The starting design is an antibody Fv that lies across the helices and adjoining loops of a thermonuclease from Roseibium sp. TrichSKD4.

Target: MYEYKAHVTSVYDADTITADIDLGFKAALKGVKLRLYSIDAPEMRGQEKEQGRISRDWLRERILGKDVFVRTYKDQTGKYGRWLAEIYPLDDQRQSYNAMLVAEGLAKPAFYT

Starting design: VH: EVQLQESGPSLVKPSQTLSLTCSVTGDTSGIIYWSWIRKFPGNKLEYMGYISLSGSTEYHPSLKSRISITRDTSKNQHYLQLSSVTTEDTATYYCANGGFRYWGEGTLVTVSA VL: DIVLTQSPATLSVTPGDSVSLSCRASQSIERYLHWYQQKSHESPRLLIKYASTLESGIPSRFSGSGSGTDFTLSINSVETEDFGMYFCQQLAKDITTFGGGTKLEIK

A model of the two together, with the target as the first chain:
């Protein structure tokens, strides 16, 4: 599990974002897709579209165009897939945005079974 | 800034259907689920279920055969129906948002012959 | 279903005492646990979210700790307005459940 500072460049929905990951030494990974670990947000299509937009906008207002801390879970970082991540405010790492979405009733916990 | 208020009969006879209304006022822009919870004599709280903005529902398994949660989006109201009630359904009934931050005042429903 | 067991059932204290209330889950809920206060004739009031994060407007004498299965709500120097019921709630599974409550009462 690794920690990075990252700059959020897009929020597709409340559990999928894109960020530029700072590696230090003037190196960065650009356009990395992150899946928010252990949560399930409402879909941005179909019957859940309105709920998805509300949850996405809540997250977007707080992270889009801002720097965050990213804690990654390498278990499913495929060479082709999204990184599994917990993302945190730079100024308060006691609670992840993942956990805040659940606490606000904007996403549900998701366990791999 | 969100206010919830339960309303409905305070006395219901056994075998009848308990019907309650939750009226919502204020800014609901961040809320995607509306929940019902009840508190039995003796202070036991039981989550009953929710309805989403799209009308999707989820119910406590013990209530699934006799509960219905519906909504009227034009009135900002959601409704609880509990059929075939017994004296064991006597409780204070609350509506709340999905994050359980905003709660109604609660309404006591007594099931008695 | 996840069962939350709160102890003690009743806690009698004098204002100024510091207390700890326990909530134990029947299986791991990570940190997906909330704490509520409910005074007589009032609706529940959210105190602590995600095991340890204080809700806005809640006095700092309240704190939460724990993860997995064992959780604690602490009140440093109980005040007279703190007497009432305290509930924990798990949000780790689709069907949220509540603990049986702890009554905090004046000695």
């Amino acid at each position: 599990m690794y920690e990075y500072k990252a700059h959020v460049t897009s929020v597709y929905d409340a559990d999928t974002i894109t960020a530029d990951i700072d590696l230090g030494f003037k190196a960065a990974l650009k356009g990395v897709k992150l899946r928010l670990y252990s949560i399930d947000a409402p879909e941005m299509r179909g019957q859940e579209k309105e709920q998805g937009r509300i949850s996405r906008d809540w997250l977007r207002e707080r992270i889009l165009g801002k720097d965050v801390f990213v804690r990654t879970y390498k278990d499913q970082t495929g060479k082709y897939g999204r990184w599994l991540a917990e993302i945190y405010p730079l100024d308060d790492q006691r609670q992840s945005y993942n956990a805040m979405l659940v606490a606000e009733g904007l996403a549900k916990p998701a366990f791999y079974t | 800034e969100v206010q919830l208020q339960e309303s409905g009969p305070s006395l219901v006879k056994p075998s009848q259907t308990l019907s309650l209304t939750c009226s919502v006022t204020g800014d609901t822009s961040g809320i995607i689920y509306w929940s019902w919870i009840r508190k039995f004599p003796g202070n036991k709280l039981e989550y009953m279920g929710y309805i989403s903005l799209s009308g999707s529902t989820e119910y406590h398994p013990s209530l699934k055969s006799r509960i219905s949660i519906t909504r009227d989006t034009s009135k900002n109201q959601h409704y609880l129906q509990l059929s075939s009630v017994t004296t064991e359904d006597t409780a204070t009934y609350y509506c709340a948002n999905g994050g359980f931050r905003y709660w109604g005042e609660g309404t006591l429903v007594t099931v008695s012959a | 279903d996840i069962v939350l067991t709160q102890s003690p059932a009743t806690l009698s204290v004098t204002p100024g005492d510091s207390v700890s209330l326990s909530c134990r889950a029947s299986q791991s809920i990570e940190r997906y646990l909330h704490w509520y206060q409910q005074k007589s004739h009032e609706s529940p009031r959210l105190l602590i979210k995600y095991a340890s994060t204080l809700e806005s407007g809640i006095p700092s004498r309240f704190s939460g700790s724990g993860s997995g299965t064992d959780f604690t709500l602490s009140i440093n120097s109980v005040e007279t307005e703190d007497f009432g019921m305290y509930f924990c709630q798990q949000l780790a599974k689709d069907i949220t459940t509540f603990g049986g409550g702890t009554k905090l009462e004046i000695k």

Numbering is sequential along each chain. Antibody residues are marked heavy or light, and all others are the target's. Every structure and outcome here comes from computation, with nothing measured in the laboratory.

Heavy Ile32 rests among Gln51, Ile54, Gly105 and Leu106, while heavy Arg101 and light Lys49 form salt bridges with Glu104. The light loops reach from Gln95 to Phe111. Each round alters the template, the best design so far.

What happens with heavy S54E and R101Y?

The pair comes out behind in the prediction, with no reliable placement on the target. In the template, heavy Ser54 hydrogen-bonds to Gln51 and heavy Arg101 pairs with Glu104. Adding a negative charge and removing a positive one may suit this acidic surface poorly.

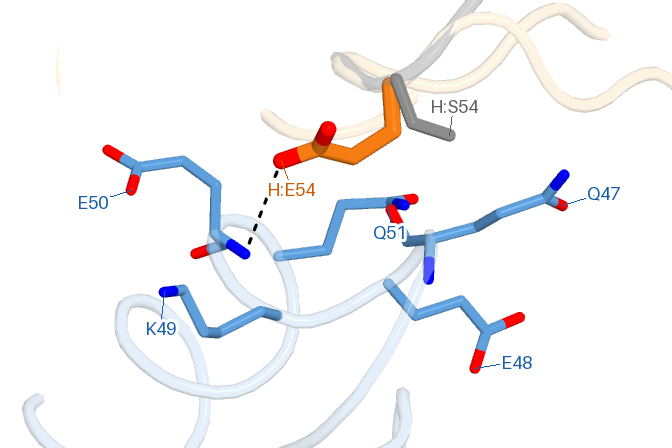
Heavy S54E near Gln47 and Gln51, with the old side chain gray, the new one orange and target residues blue. These views use one predicted model apiece and draw its polar contacts as dashes; a bond that most other predictions lack is treated as absent in the text.

How do light E30K and Y32F fare?

They fall behind, and the predicted arrangement is uncertain. Phenylalanine lacks the hydroxyl that light Tyr32 can offer Ser38, and lysine reverses a charge near Phe111. Either could be responsible.

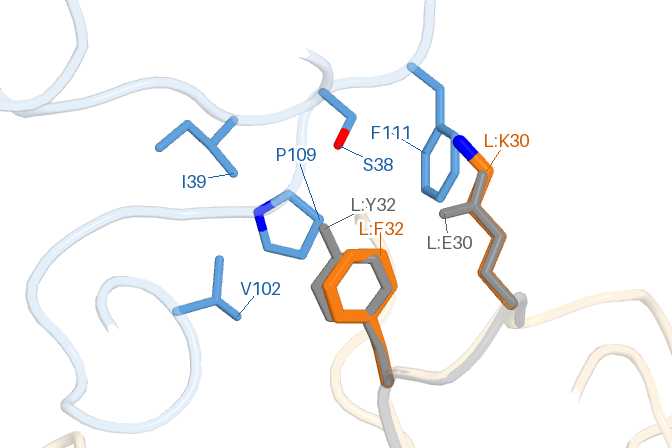
Light Y32F and E30K, overlaid on the template's pose, near Ser38, Pro109 and Phe111.

What about heavy Y33S with G98A?

The prediction puts this variant behind and cannot place it confidently. Serine removes a ring lying against Gly105 and Lys108, while alanine adds a methyl group near Gly105. Their effects cannot be separated.

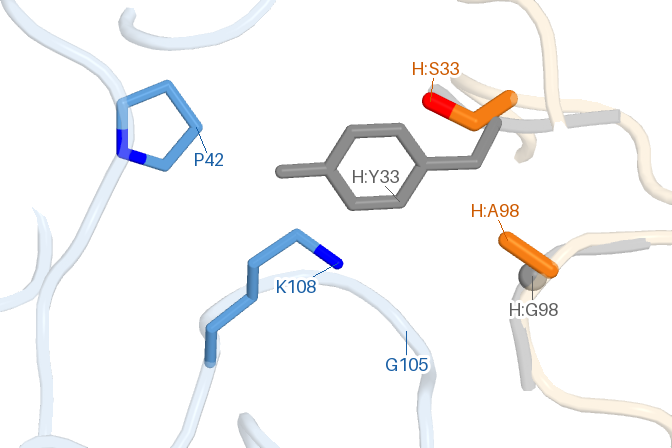
Heavy Y33S and G98A, overlaid on the template's pose, near Gly105 and Lys108.

What comes of heavy Y33K and light A92V?

Together they come out ahead in the prediction and form the new template. Light Val92 settles against Phe111, which alanine only grazed, plausibly improving the nonpolar fit. Heavy Lys33 hardly reaches the target, and heavy Tyr50 and Ser52 lose contacts too, so those interactions seem dispensable here.

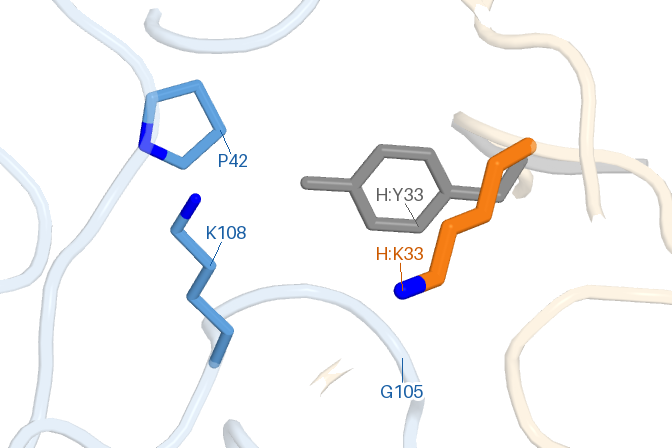
Heavy Y33K beside Pro42, Gly105 and Lys108.

What does light T53V do alone?

It comes out ahead and is carried forward. In CDR-L2, valine trades threonine's hydrogen bond to Gln95 for contact with both Arg94 and Gln95, while light Tyr32 shifts from Pro109 toward Ala99. These exchanges do not clearly explain the predicted gain.

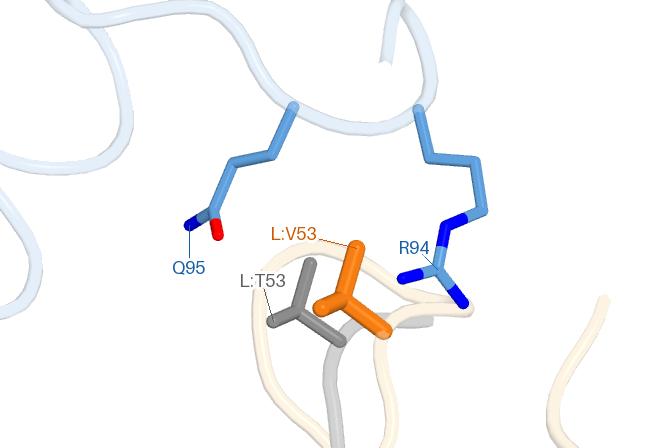
Light T53V beside Arg94 and Gln95.

How does the template take heavy S54Y and light Y50R?

The variant lands far behind in the prediction, without a dependable pose. A bulky ring replaces the serine bonded to Gln51, and a charged side chain replaces the tyrosine over Gln95 and Ala99. Crowding or a poorly accommodated charge could be the cause.

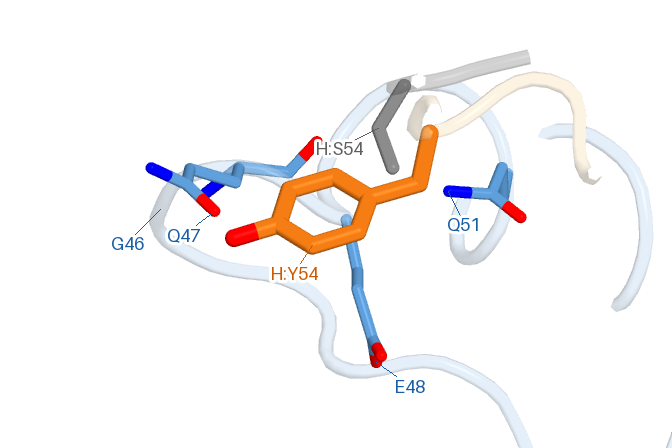
Heavy S54Y, overlaid on the template's pose, near Gln47 and Gln51.

And light Y50I with V53T?

This pair moves ahead in the prediction, and both substitutions are kept. Light Ile50 retains Gln95 and Ala99, reaches Ala103 and adds a backbone hydrogen bond to Gln95, suggesting that a compact hydrophobe suits this helix face. Light Thr53 regains its bond to Gln95, though light Tyr32 loses its bond to Ser38.

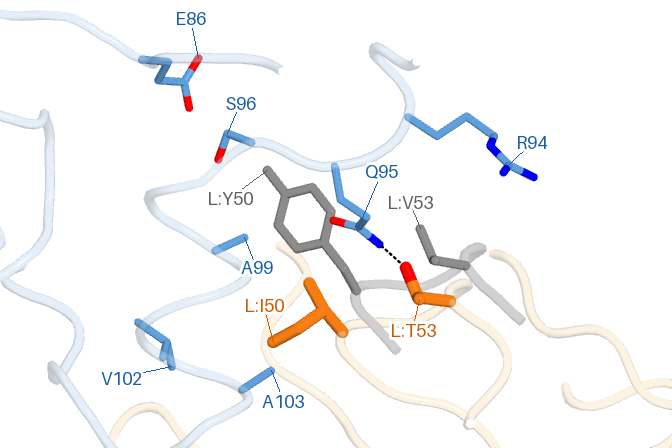
Light Y50I and V53T near Gln95, Ala99 and Ala103.

What follows from heavy G30T plus light E30D, Y32F and K93G?

The combination comes out ahead and becomes the template. Light Phe32 adds Phe111 to the tyrosine's partners, Ala99, Val102 and Pro109. With the Ser38 bond already gone, losing the hydroxyl may cost little. Light Asp30 stays against Phe111, heavy Thr30 only skims the target, and light Gly93 makes no lasting contact. No single substitution can claim the predicted gain.

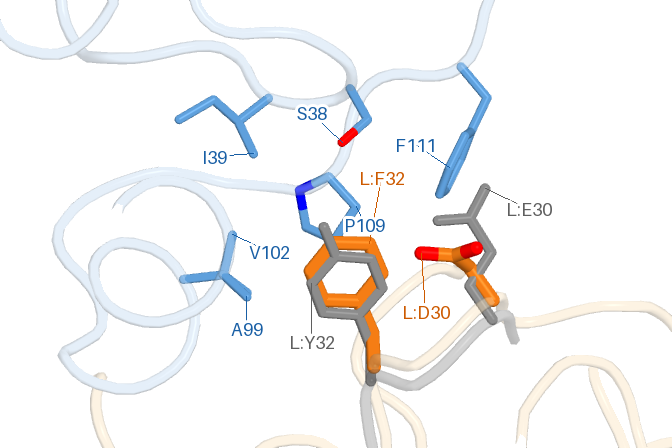
Light Y32F and E30D near Val102, Pro109 and Phe111.

Where do heavy L53H, S54K and R101N with light F32T lead?

They end up far behind, and the prediction finds no trustworthy pose. The substitutions disturb contacts at Glu50 and Gln51, remove a salt bridge to Glu104 and take the ring off the nonpolar patch around Val102. Any of these might matter.

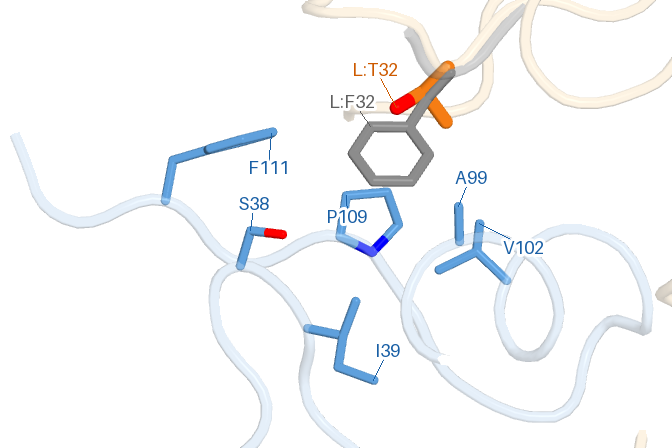
Light F32T, overlaid on the template's pose, near Val102, Pro109 and Phe111.

What is the effect of light F32L and T53D?

The prediction places them behind. Light Leu32 keeps Ala99 and Val102 but misses Pro109 and Phe111, suggesting that a ring spans the patch better. Light Asp53 gains a salt bridge with Arg94, while light Arg31 loses one with Glu86.

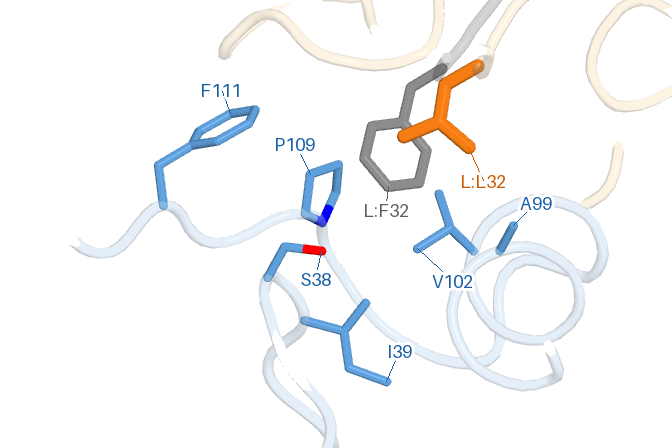
Light F32L near Ala99, Val102, Pro109 and Phe111.

How about light T53D with V92A?

This variant comes out behind in the prediction. Light Ala92 only brushes Pro109 and Phe111, where valine sat snugly, and light Asp53 touches Gln95 without threonine's hydrogen bond. The result fits a preference for valine at light 92, although aspartate may share the blame.

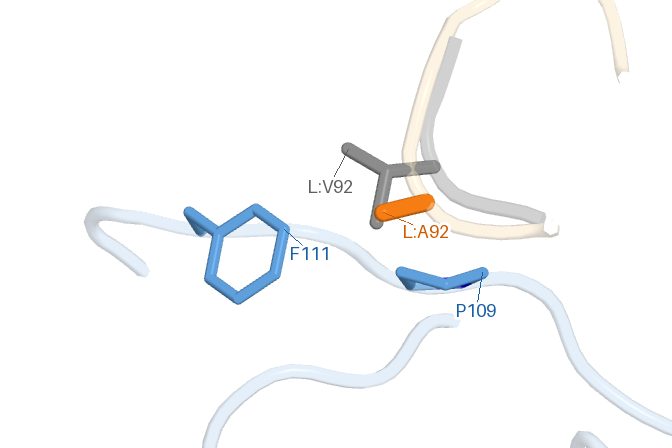
Light V92A beside Pro109 and Phe111.

What do heavy G99P and light F32Y bring?

They trail the template in the prediction. Light Tyr32 has the same partners as phenylalanine. In CDR-H3, heavy Pro99 presses closer to Ala103 and Glu104, while heavy Ile32 loses Gly105. Proline may constrain a loop that needs glycine's flexibility.

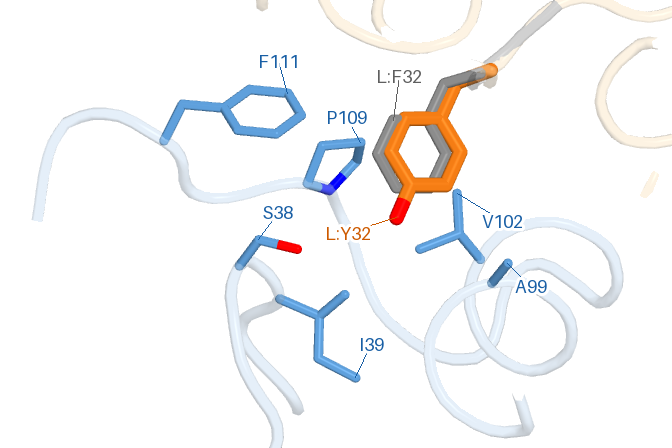
Light F32Y near Ala99, Val102, Pro109 and Phe111.

How do light S52F and L91R compare?

They come out behind in the prediction. Light Phe52 gains contact with Arg94 and Gln95, and light Arg91 hydrogen-bonds to the backbone of Val102 and Ala103, but heavy Ile32 again loses Gly105. Burying arginine's charge might cost more than its bonds return, though the contacts leave this unsettled.

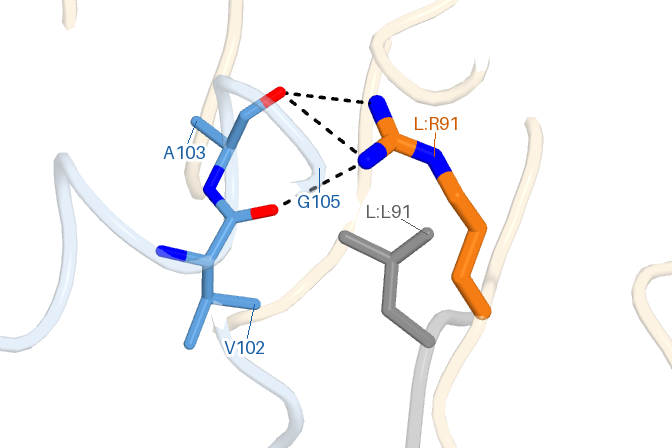
Light L91R beside Val102, Ala103 and Gly105.

What happens with heavy I32N and light D30V?

The design drops far behind in the prediction. Heavy Asn32 keeps only Gln51, giving up Ile54, Gly105 and Leu106, probably because a polar amide suits that nonpolar site poorly. Light Val30 still meets Phe111, but the salt bridge from light Arg31 to Glu86 disappears.

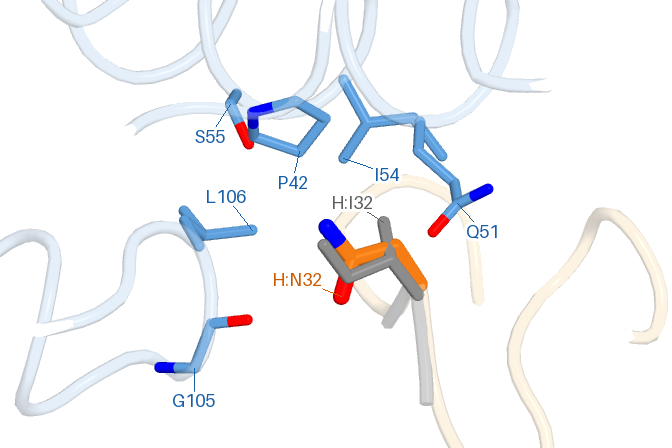
Heavy I32N near Gln51, Ile54, Gly105 and Leu106.

What of heavy S52N and R101Q with light H34E and L91D?

The prediction leaves them far behind, with no convincing placement. Heavy Gln101 cannot form a salt bridge with Glu104, and the light chain brings acids toward Val102 and Ala103, next to that glutamate. Charge mismatch is plausible. Heavy Ser52 had little contact to lose.

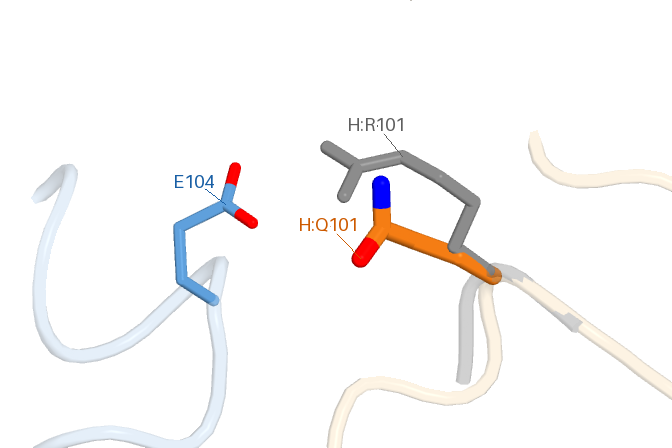
Heavy R101Q, overlaid on the template's pose, beside Glu104.

How do heavy G99V and light S52P turn out?

This pair comes out far behind in the prediction. Heavy Val99 lies against Glu104 and Gly105, which glycine only skimmed, and light Pro52 stays marginal at Gln95. The contacts do not explain the drop, though either substitution could strain its loop.

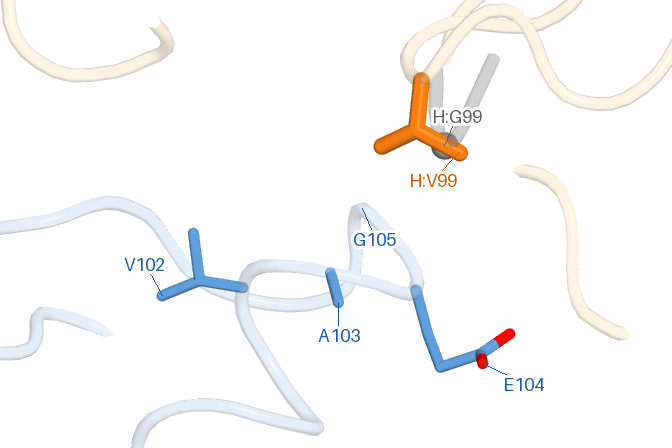
Heavy G99V beside Ala103, Glu104 and Gly105.

What results from light F32T and T53H?

Their predicted standing is far behind the template's. Light His53 preserves the bond to Gln95, but light Thr32 merely grazes Val102 and leaves the rest of the patch. Light Arg31 loses Glu86, and light Asp30 approaches that like charge. Removing the ring probably unsettles CDR-L1.

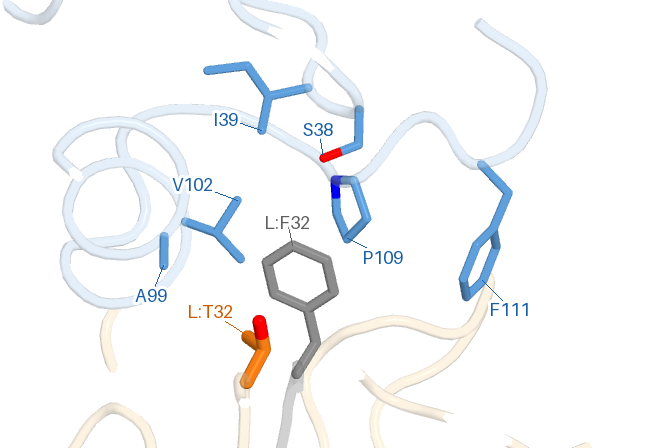
Light F32T near Ala99, Val102, Pro109 and Phe111.

The best design is the template from round eight, which comes out far ahead of the start, with a confidently predicted interface. It carries heavy G30T and Y33K, and light E30D, Y32F, Y50I, A92V and K93G.

Final design: VH: EVQLQESGPSLVKPSQTLSLTCSVTGDTSTIIKWSWIRKFPGNKLEYMGYISLSGSTEYHPSLKSRISITRDTSKNQHYLQLSSVTTEDTATYYCANGGFRYWGEGTLVTVSA VL: DIVLTQSPATLSVTPGDSVSLSCRASQSIDRFLHWYQQKSHESPRLLIKIASTLESGIPSRFSGSGSGTDFTLSINSVETEDFGMYFCQQLVGDITTFGGGTKLEIK

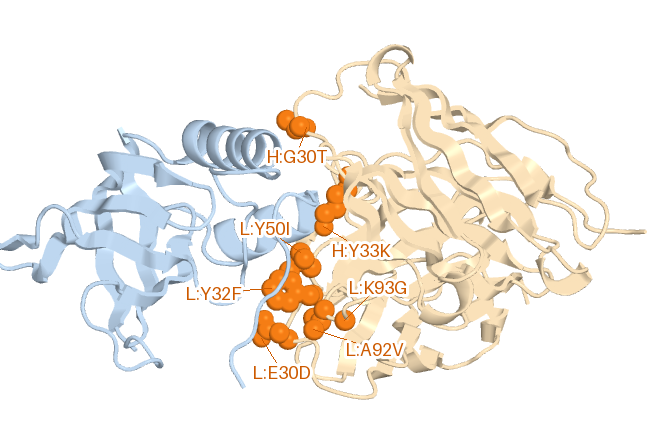
The whole final complex, with the target pale blue, the binder pale orange and side chains that differ from the start as orange spheres.

What does this target want from a binder?

The predictions favor nonpolar coverage: an aromatic ring at light 32 across Ala99, Val102, Pro109 and Phe111, valine at light 92, isoleucine at light 50 along the helix, and isoleucine at heavy 32 against Ile54 and Leu106. Around these, they favor keeping heavy Arg101 for Glu104, light Arg31 for Glu86, heavy Ser54 for Gln51, and a small uncharged residue at light 53 beside Gln95.

They disfavor shrinking light 32, making heavy 32 polar, replacing heavy Gly99, charging light 91 and adding acids near the target's glutamates. Most substitutions are tested in groups, so these preferences remain inferences.